The target is a DUF1488 domain-containing protein from a Deltaproteobacteria bacterium.

Target sequence: MDVEFGADEWFDHQRRKIVWFSAVVDEKCIDCGISIEALADHFGAFHDNPLPAFRNHRERIREVAARLIRERRFEDDGTIVIRSADLLQH

Starting antibody Fv, numbered sequentially along each chain: VH: QVQLQQPGAELVMPGASVKLSCKASGYTSTNFYFHWVKQRPGEGLEWIGEIDSFYGEINDNQKFKGKATLTVDKSSSTAYMQLSSLTSEDSAVYYCARSTSPAEGGFTMDYWGQGTSVTVSS VL: DIQMTQSPSSLSASLGGKVTITCKASQDIDNQLAWYQHKPGKGPRLLIHYASRLQPGIPSRFSGSGSGRDYSFSISNLEPVDIATYYCLQYYDVDTFGAGTKLELK

The two are predicted to dock like this:
């Protein structure tokens, strides 16, 4: 399964406290996110400005998202959301 | 194709309540946000709030606290906004809209209904 | 709450000309800014999202730029169909429209 990622990310401050980015699998877009708690705990993000930390660790975050997609660990709404527990795996 | 259907007009009495509807059709995703926007005659656009179509979680403009109540019926893909204790200040066109998915641009309103004209009269 | 200051409130310009509208946010909104066109009797139309990205089907004579707190929107080669009111919207936190800019042709 080939997973490709879009170039952009943005912070959903108001709704879910998630930094969102996109993945593409077989020409289908998948909404991927990482919780601000996971970013803060594992990548040193500031809660009111998490994008620099995301950008500094983008490739690691994408690798985790790709793993979750391959394991079919979708949320009930069809999104992929990375939480702190997902970052503890070797 | 995405469509948001709203009734065209509502005529209501001062002090009453009205419940506005917005029915979505043509969606391919299971999660999106309904938004509500107010425009009084001769004035600008004012965001009222949003409701998650799947989880029903609300983020709203505190200016409308106690005035607008947002709900959603996910089985019919229909959002509702109830306006209470109506006054002449509530006479406006009320638009519903949906936000884009994160994969397509991060939650801005890309599809809009035609609006419901609410008139509060004696 | 984030305040949006949109300027000017109205514009009058000639066919074929160029206009520029600005929006200033009270804080950094990380390019989470959209531009809408609104004509009487219709729902608003999304033109630009994420500060500078044209929606599919929008002519390239519409453009947006900016970052941080300061954003600009331009229409070049003005046509009669561009008569409308234009709004910025920040969608970083508690979606907020600018006050709008009415565009008229001379």
């Amino acid at each position: 399964m080939d997973v490709e990622f879009g170039a952009d990310e943005w912070f959903d401050h108001q709704r879910r406290k998630i930094v969102w980015f996109s993945a593409v699998v077989d020409e289908k877009c998948i909404d991927c996110g990482i919780s601000i708690e996971a970013l803060a705990d594992h990548f040193g993000a500031f809660h009111d400005n998490p994008l620099p930390a995301f950008r500094n660790h983008r490739e690691r975050i994408r690798e985790v998202a790709a793993r979750l997609i391959r394991e079919r660990r979708f949320e009930d709404d069809g999104t992929i959301v990375i939480r702190s527990a997902d970052l503890l795996q070797h | 194709q995405v469509q948001l259907q709203q009734p065209g007009a509502e005529l209501v009495m001062p002090g009453a309540s009205v419940k506005l509807s917005c029915k979505a059709s043509g969606y391919t995703s299971t999660n999106f946000y309904f938004h509500w926007v107010k425009q009084r005659p001769g004035e600008g656009l004012e965001w009222i709030g949003e409701i998650d179509s799947f989880y029903g979680e609300i983020n709203d403009n505190q200016k409308f606290k106690g005035k607008a109540t947002l709900t959603v019926d996910k089985s019919s893909s229909t959002a509702y906004m109830q306006l209470s204790s109506l006054t002449s200040e509530d006479s406006a066109v009320y638009y519903c809209a949906r936000s884009t998915s994160p994969a397509e641009g991060g939650f801005t309103m890309d599809y809009w209904g035609q609006g419901t004209s609410v008139t509060v009269s004696s | 709450d984030i305040q949006m200051t949109q300027s000017p409130s109205s514009l009058s310009a000639s066919l074929g000309g160029k206009v520029t509208i600005t929006c200033k946010a009270s804080q950094d909104i990380d390019n989470q800014l959209a531009w809408y066109q609104h004509k009487p009797g219709k729902g608003p139309r999304l033109l630009i999202h994420y500060a500078s990205r044209l929606q599919p089907g929008i002519p390239s004579r519409f453009s947006g730029s900016g970052s941080g707190r300061d954003y600009s929107f331009s229409i070049s080669n003005l046509e009669p169909v561009d008569i409308a009111t234009y709004y910025c919207l920040q969608y970083y936190d508690v979606d907020t429209f600018g006050a709008g800019t009415k565009l008229e042709l001379k």

Nothing here is measured in a lab: the structures are predicted, and each outcome rests on a computed score.

Round 1 tries heavy A103→Y / light Y92→H, and the variant comes out behind in the prediction. In the starting design, heavy A103 makes a backbone hydrogen bond to target D31, while light Y92 rests against target H13 and bonds to the backbone of target D48. The variant cannot be placed reliably, so the cause is unclear. The starting design remains the baseline.

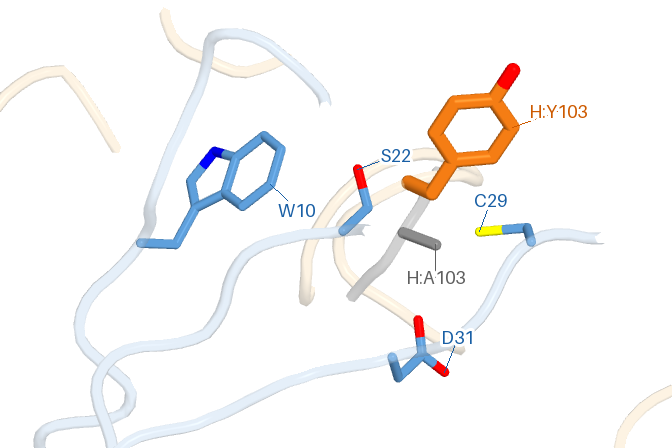
Heavy A103→Y, with the old side chain gray, the new one orange, and target W10, S22, C29 and D31 blue. The close-ups each come from a single predicted structure, whose polar contacts are dashed; some don't hold up in repeat predictions, and the text doesn't count them.

In round 2, heavy P102→T / light Y92→M / light D93→Y gives far lower predicted affinity. Heavy P102 normally lies against target W20 and D31, and both light residues meet target H13. Disturbing both patches may be costly, but there is no trustworthy pose to confirm it.

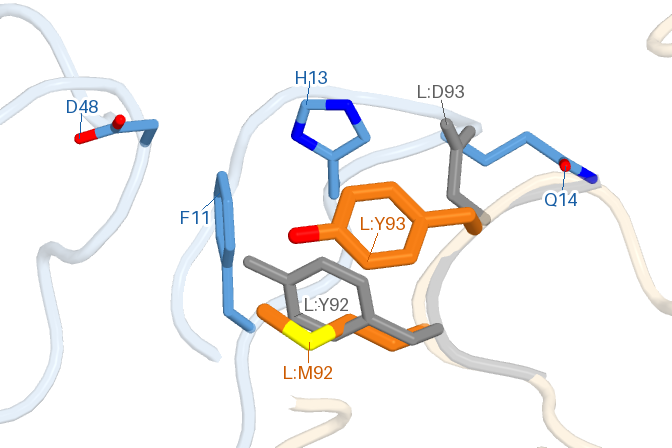
Light Y92→M / D93→Y laid onto the earlier design's pose, near target H13, Q14 and D48.

Round 3 combines heavy N31→Y / heavy S99→T / heavy D110→A / light Y91→V and comes out far ahead in the prediction. Where heavy N31 meets only target D77, the tyrosine also reaches target W20 and T79 and hydrogen-bonds to target R16. A broad ring with a hydroxyl suits this mix of aromatic and polar neighbours. Heavy 99 and 110 make no lasting contact and light V91 only grazes target Q14, so the tyrosine is a plausible contributor, though it is not tested alone. All four mutations enter the baseline.

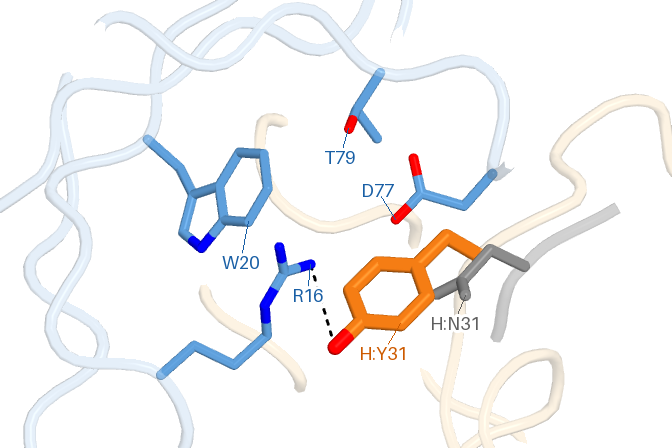
Heavy N31→Y among target R16, W20, D77 and T79.

Heavy Y33→G / P102→I, in round 4, is inferior by the score. Isoleucine keeps the proline's contacts with target W20 and D31 and adds a backbone hydrogen bond to the latter. Glycine, however, has nothing to replace the ring lying against target R15, which may be the greater cost.

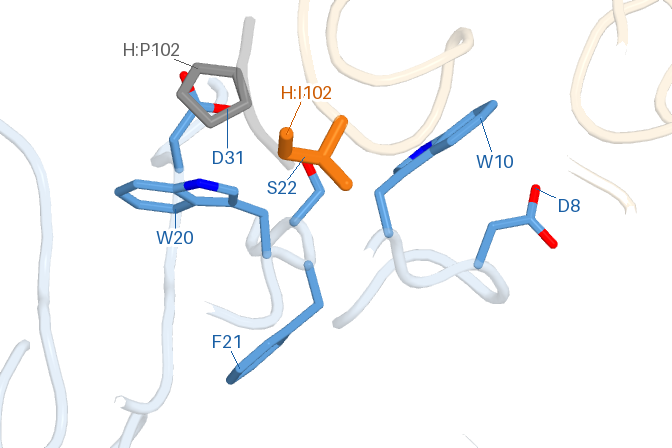
Heavy P102→I near target W20 and D31, with the old binder laid onto the new pose.

Round 5 makes heavy Y55→T / heavy N59→D / light Y50→D, and predicted affinity is much lower. Heavy Y55 lies against target D77 and hydrogen-bonds to it, whereas threonine merely brushes target R16. Light D50 trades ring contact with target W10 for a hydrogen bond, and heavy D59 meets target Q14. The new polar contacts apparently do not repay the loss of the aromatic rings.

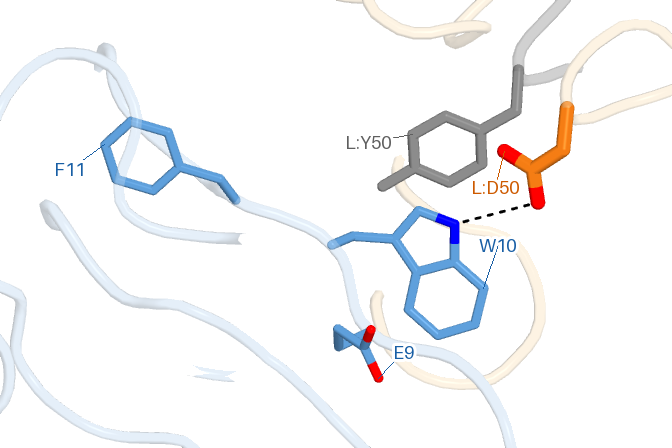
Light Y50→D beside target E9, W10 and F11.

With heavy G106→R / light Y50→R, round 6 comes out behind in the prediction. Heavy R106 makes fuller contact with target W10 than glycine does. Light R50 leaves that tryptophan for target D8 and the backbone of target E9, ending up near target R55, where like charges may repel. Heavy F107 also loses touch with target W20.

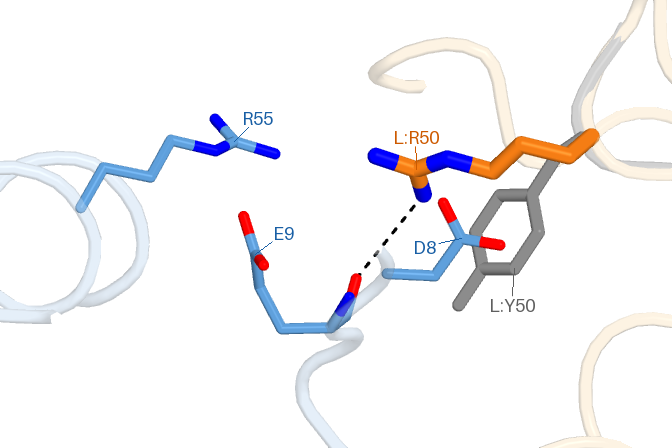
Light Y50→R near target D8, E9 and R55, with the old binder laid onto the new pose.

Round 7 tests heavy Y31→S / Y55→P, which is far inferior by the score. Both tyrosines lie against target D77, with heavy Y31 hydrogen-bonding to target R16 and heavy Y55 to the aspartate itself. Neither replacement holds a contact, suggesting that small residues cannot reach these target loops.

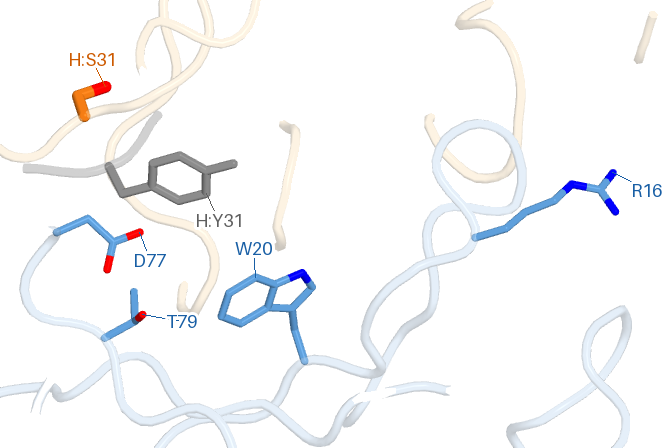
Heavy Y31→S with target R16, W20, D77 and T79.

In round 8, heavy Y33→F / heavy S101→R / light Y92→F leaves predicted affinity about level. The phenylalanines preserve ring contact with target R15 and H13, although the hydrogen bond to the histidine goes. Heavy R101 replaces serine's hydrogen bond to target D31 with a salt bridge and also reaches target C29. Gains and losses may cancel, or each may be small. The round 3 design stays as the baseline.

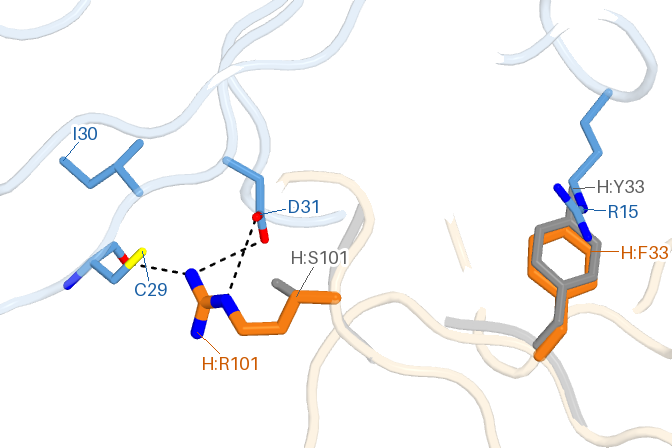
Heavy S101→R / Y33→F with target R15, C29, I30 and D31.

Round 9 introduces heavy Y31→H / F107→Y, and predicted affinity is lower. The smaller histidine only skims target R16 and D77, without the tyrosine's hydrogen bond. Heavy Y107 still meets target W10 and R15 but loses target D12 and W20. Simply keeping both positions aromatic seems insufficient.

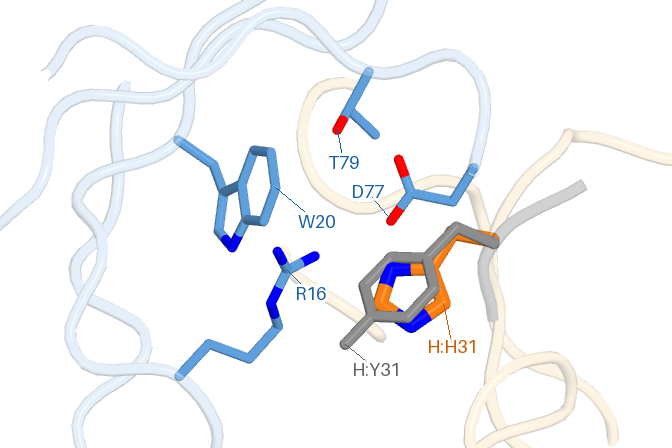
Heavy Y31→H beside target R16, W20, D77 and T79.

Heavy Y31→G / heavy F54→G / light V91→Y puts round 10 far behind in the prediction. The glycines remove the ring spanning target R16, W20, D77 and T79 and the ring covering target D76 and D77. Heavy Y55 also loses its hydrogen bond to target D77, so these neighbouring aromatics may support one another. The restored light Y91 has no stable partner on the target.

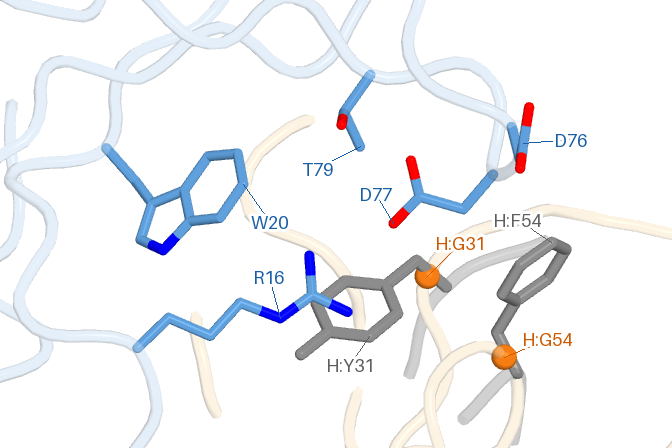
Heavy Y31→G / F54→G with target R16, W20, D76, D77 and T79.

Round 11 tries heavy Y31→G / heavy F34→M / light V91→Y and is also far inferior by the score. Heavy F54 is retained this time, yet heavy G31 is out of contact and heavy Y55 again loses its bond to target D77. Heavy 34 has no steady contact in either form. The missing heavy tyrosine is a likely common cause, although both rounds also share the light reversion.

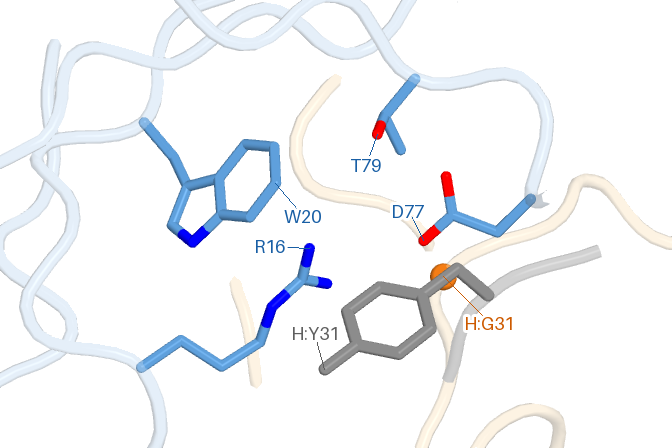
Heavy Y31→G near target R16, W20, D77 and T79.

For heavy Y55→D / A103→K / G106→F in round 12, predicted affinity is far lower. In the baseline, heavy Y55 bonds to target D77, heavy A103 fits against target F21, S22 and D31, and heavy G106 grazes target W10. Repulsion between aspartates and crowding by larger side chains are both conceivable, but the modelled pose is too uncertain to show either.

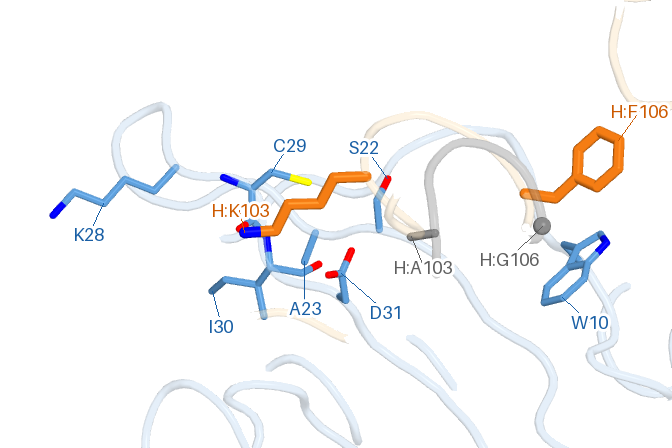
Heavy A103→K / G106→F laid onto the earlier design's pose, near target W10, S22, C29 and D31.

Round 13 brings heavy F107→W / light Y50→W / light V94→N, which is superior by the score. Heavy W107 keeps contact with target W10, R15 and W20 and hydrogen-bonds to target D12, something an indole NH can do and a phenyl ring cannot. Light W50 stays on target W10 and extends to target D8. Light N94 retains valine's backbone bond to target Q14 and adds one through its amide. The mutations share the credit and together join the baseline.

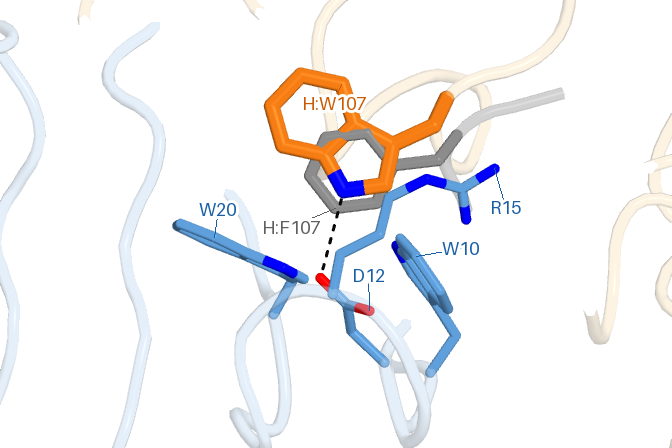
Heavy F107→W among target W10, D12, R15 and W20.

In round 14, heavy Y31→R / heavy P102→T / light Y92→S comes out far behind in the prediction. The original residues hydrogen-bond to target R16, W10 and H13, respectively, so separate parts of the interface are disturbed at once. The new arginine might also repel target R16, but without a dependable pose this is conjecture.

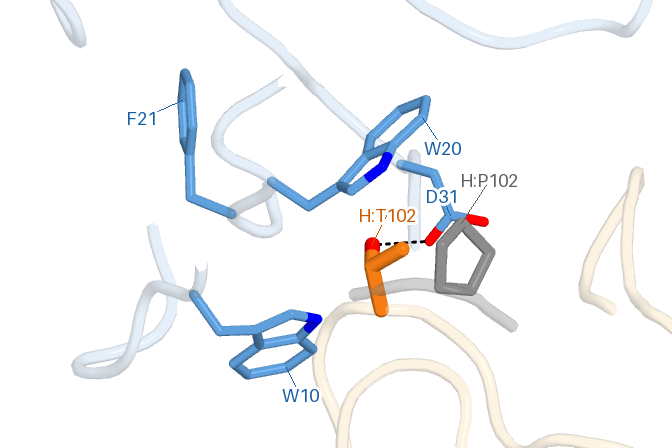
Heavy P102→T with target W10, W20, F21 and D31.

Round 15 pairs heavy S101→G / light Y92→V, and predicted affinity is lower. Glycine gives up serine's hydrogen bond to target D31. Valine scarcely reaches target H13, where tyrosine offers both close contact and a backbone hydrogen bond. Light Q32 also loses its bond to the backbone of target F11, so the shorter side chains may loosen their surroundings.

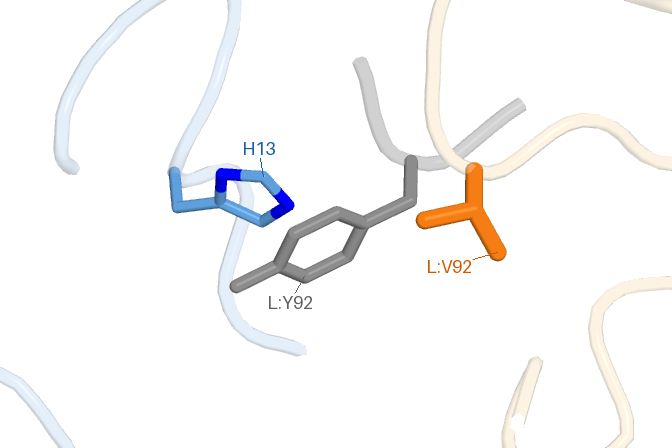
Light Y92→V beside target H13.

Heavy T30→I / S53→A, in round 16, gives higher predicted affinity. Threonine only brushes target D77, while the larger isoleucine settles against it. Heavy 53 makes no lasting contact before or after. Fuller coverage of the target loop may explain the gain, though an indirect effect of the alanine cannot be excluded. Both mutations pass into the baseline.

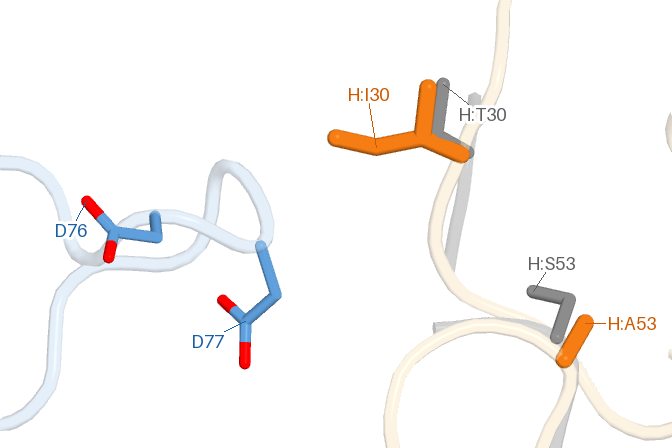
Heavy T30→I / S53→A near target D76 and D77.

Round 17 applies heavy W107→F / light N94→V and is inferior by the score. Contacts with target W10 and R15 and the backbone bond to target Q14 survive, but the side-chain hydrogen bonds to target D12 and Q14 disappear, as does the salt bridge from light D95 to target R15. Since light W50 stays in place, the result supports heavy W107 and light N94 as a pair, without separating them.

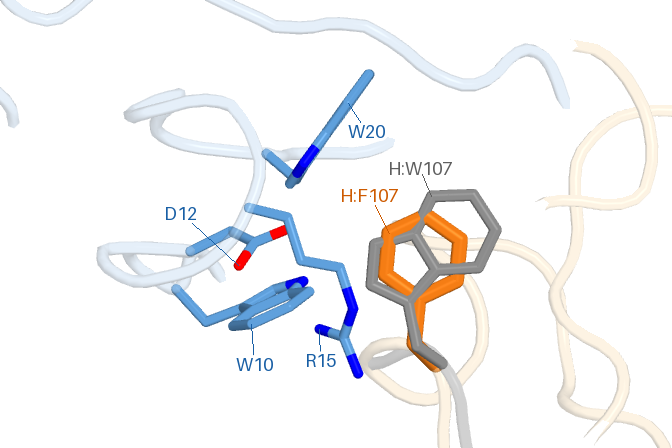
Heavy W107→F with target W10, D12, R15 and W20.

The best design overall is the round 16 baseline, which is far ahead of the start in the prediction and has a confidently modelled interface. It carries heavy T30→I / N31→Y / S53→A / S99→T / F107→W / D110→A and light Y50→W / Y91→V / V94→N.

Final sequence: VH: QVQLQQPGAELVMPGASVKLSCKASGYTSIYFYFHWVKQRPGEGLEWIGEIDAFYGEINDNQKFKGKATLTVDKSSSTAYMQLSSLTSEDSAVYYCARTTSPAEGGWTMAYWGQGTSVTVSS VL: DIQMTQSPSSLSASLGGKVTITCKASQDIDNQLAWYQHKPGKGPRLLIHWASRLQPGIPSRFSGSGSGRDYSFSISNLEPVDIATYYCLQVYDNDTFGAGTKLELK

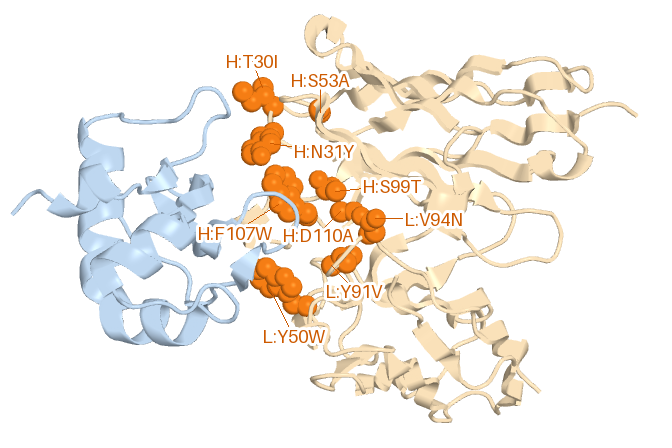
The whole final complex, with the target pale blue, the binder pale orange, and side chains that differ from the start as orange spheres.

Against this target, the predictions favor aromatic side chains that cover its surface and, where a partner is available, add a hydrogen bond. Around target R16, D76, D77 and T79, that means tyrosines at heavy 31 and 55, flanked by heavy F54 and I30. Around target W10, D12 and R15, they favor tryptophan at heavy 107 and rings at heavy 33 and light 50, with heavy E50 and light D95 countering the arginine's charge. Target H13 is best served by tyrosine or phenylalanine at light 92, and target Q14 by an amide at light 94. Near target D31, they favor a hydrogen-bond donor at heavy 101, followed by compact proline and alanine at heavy 102 and 103.

The predictions disfavor shrinking the contacting rings, adding bulk at heavy 103 or 106, and putting charged residues at heavy 31, heavy 55 or light 50. Because every round changes several residues together, each of these single-position preferences remains an inference.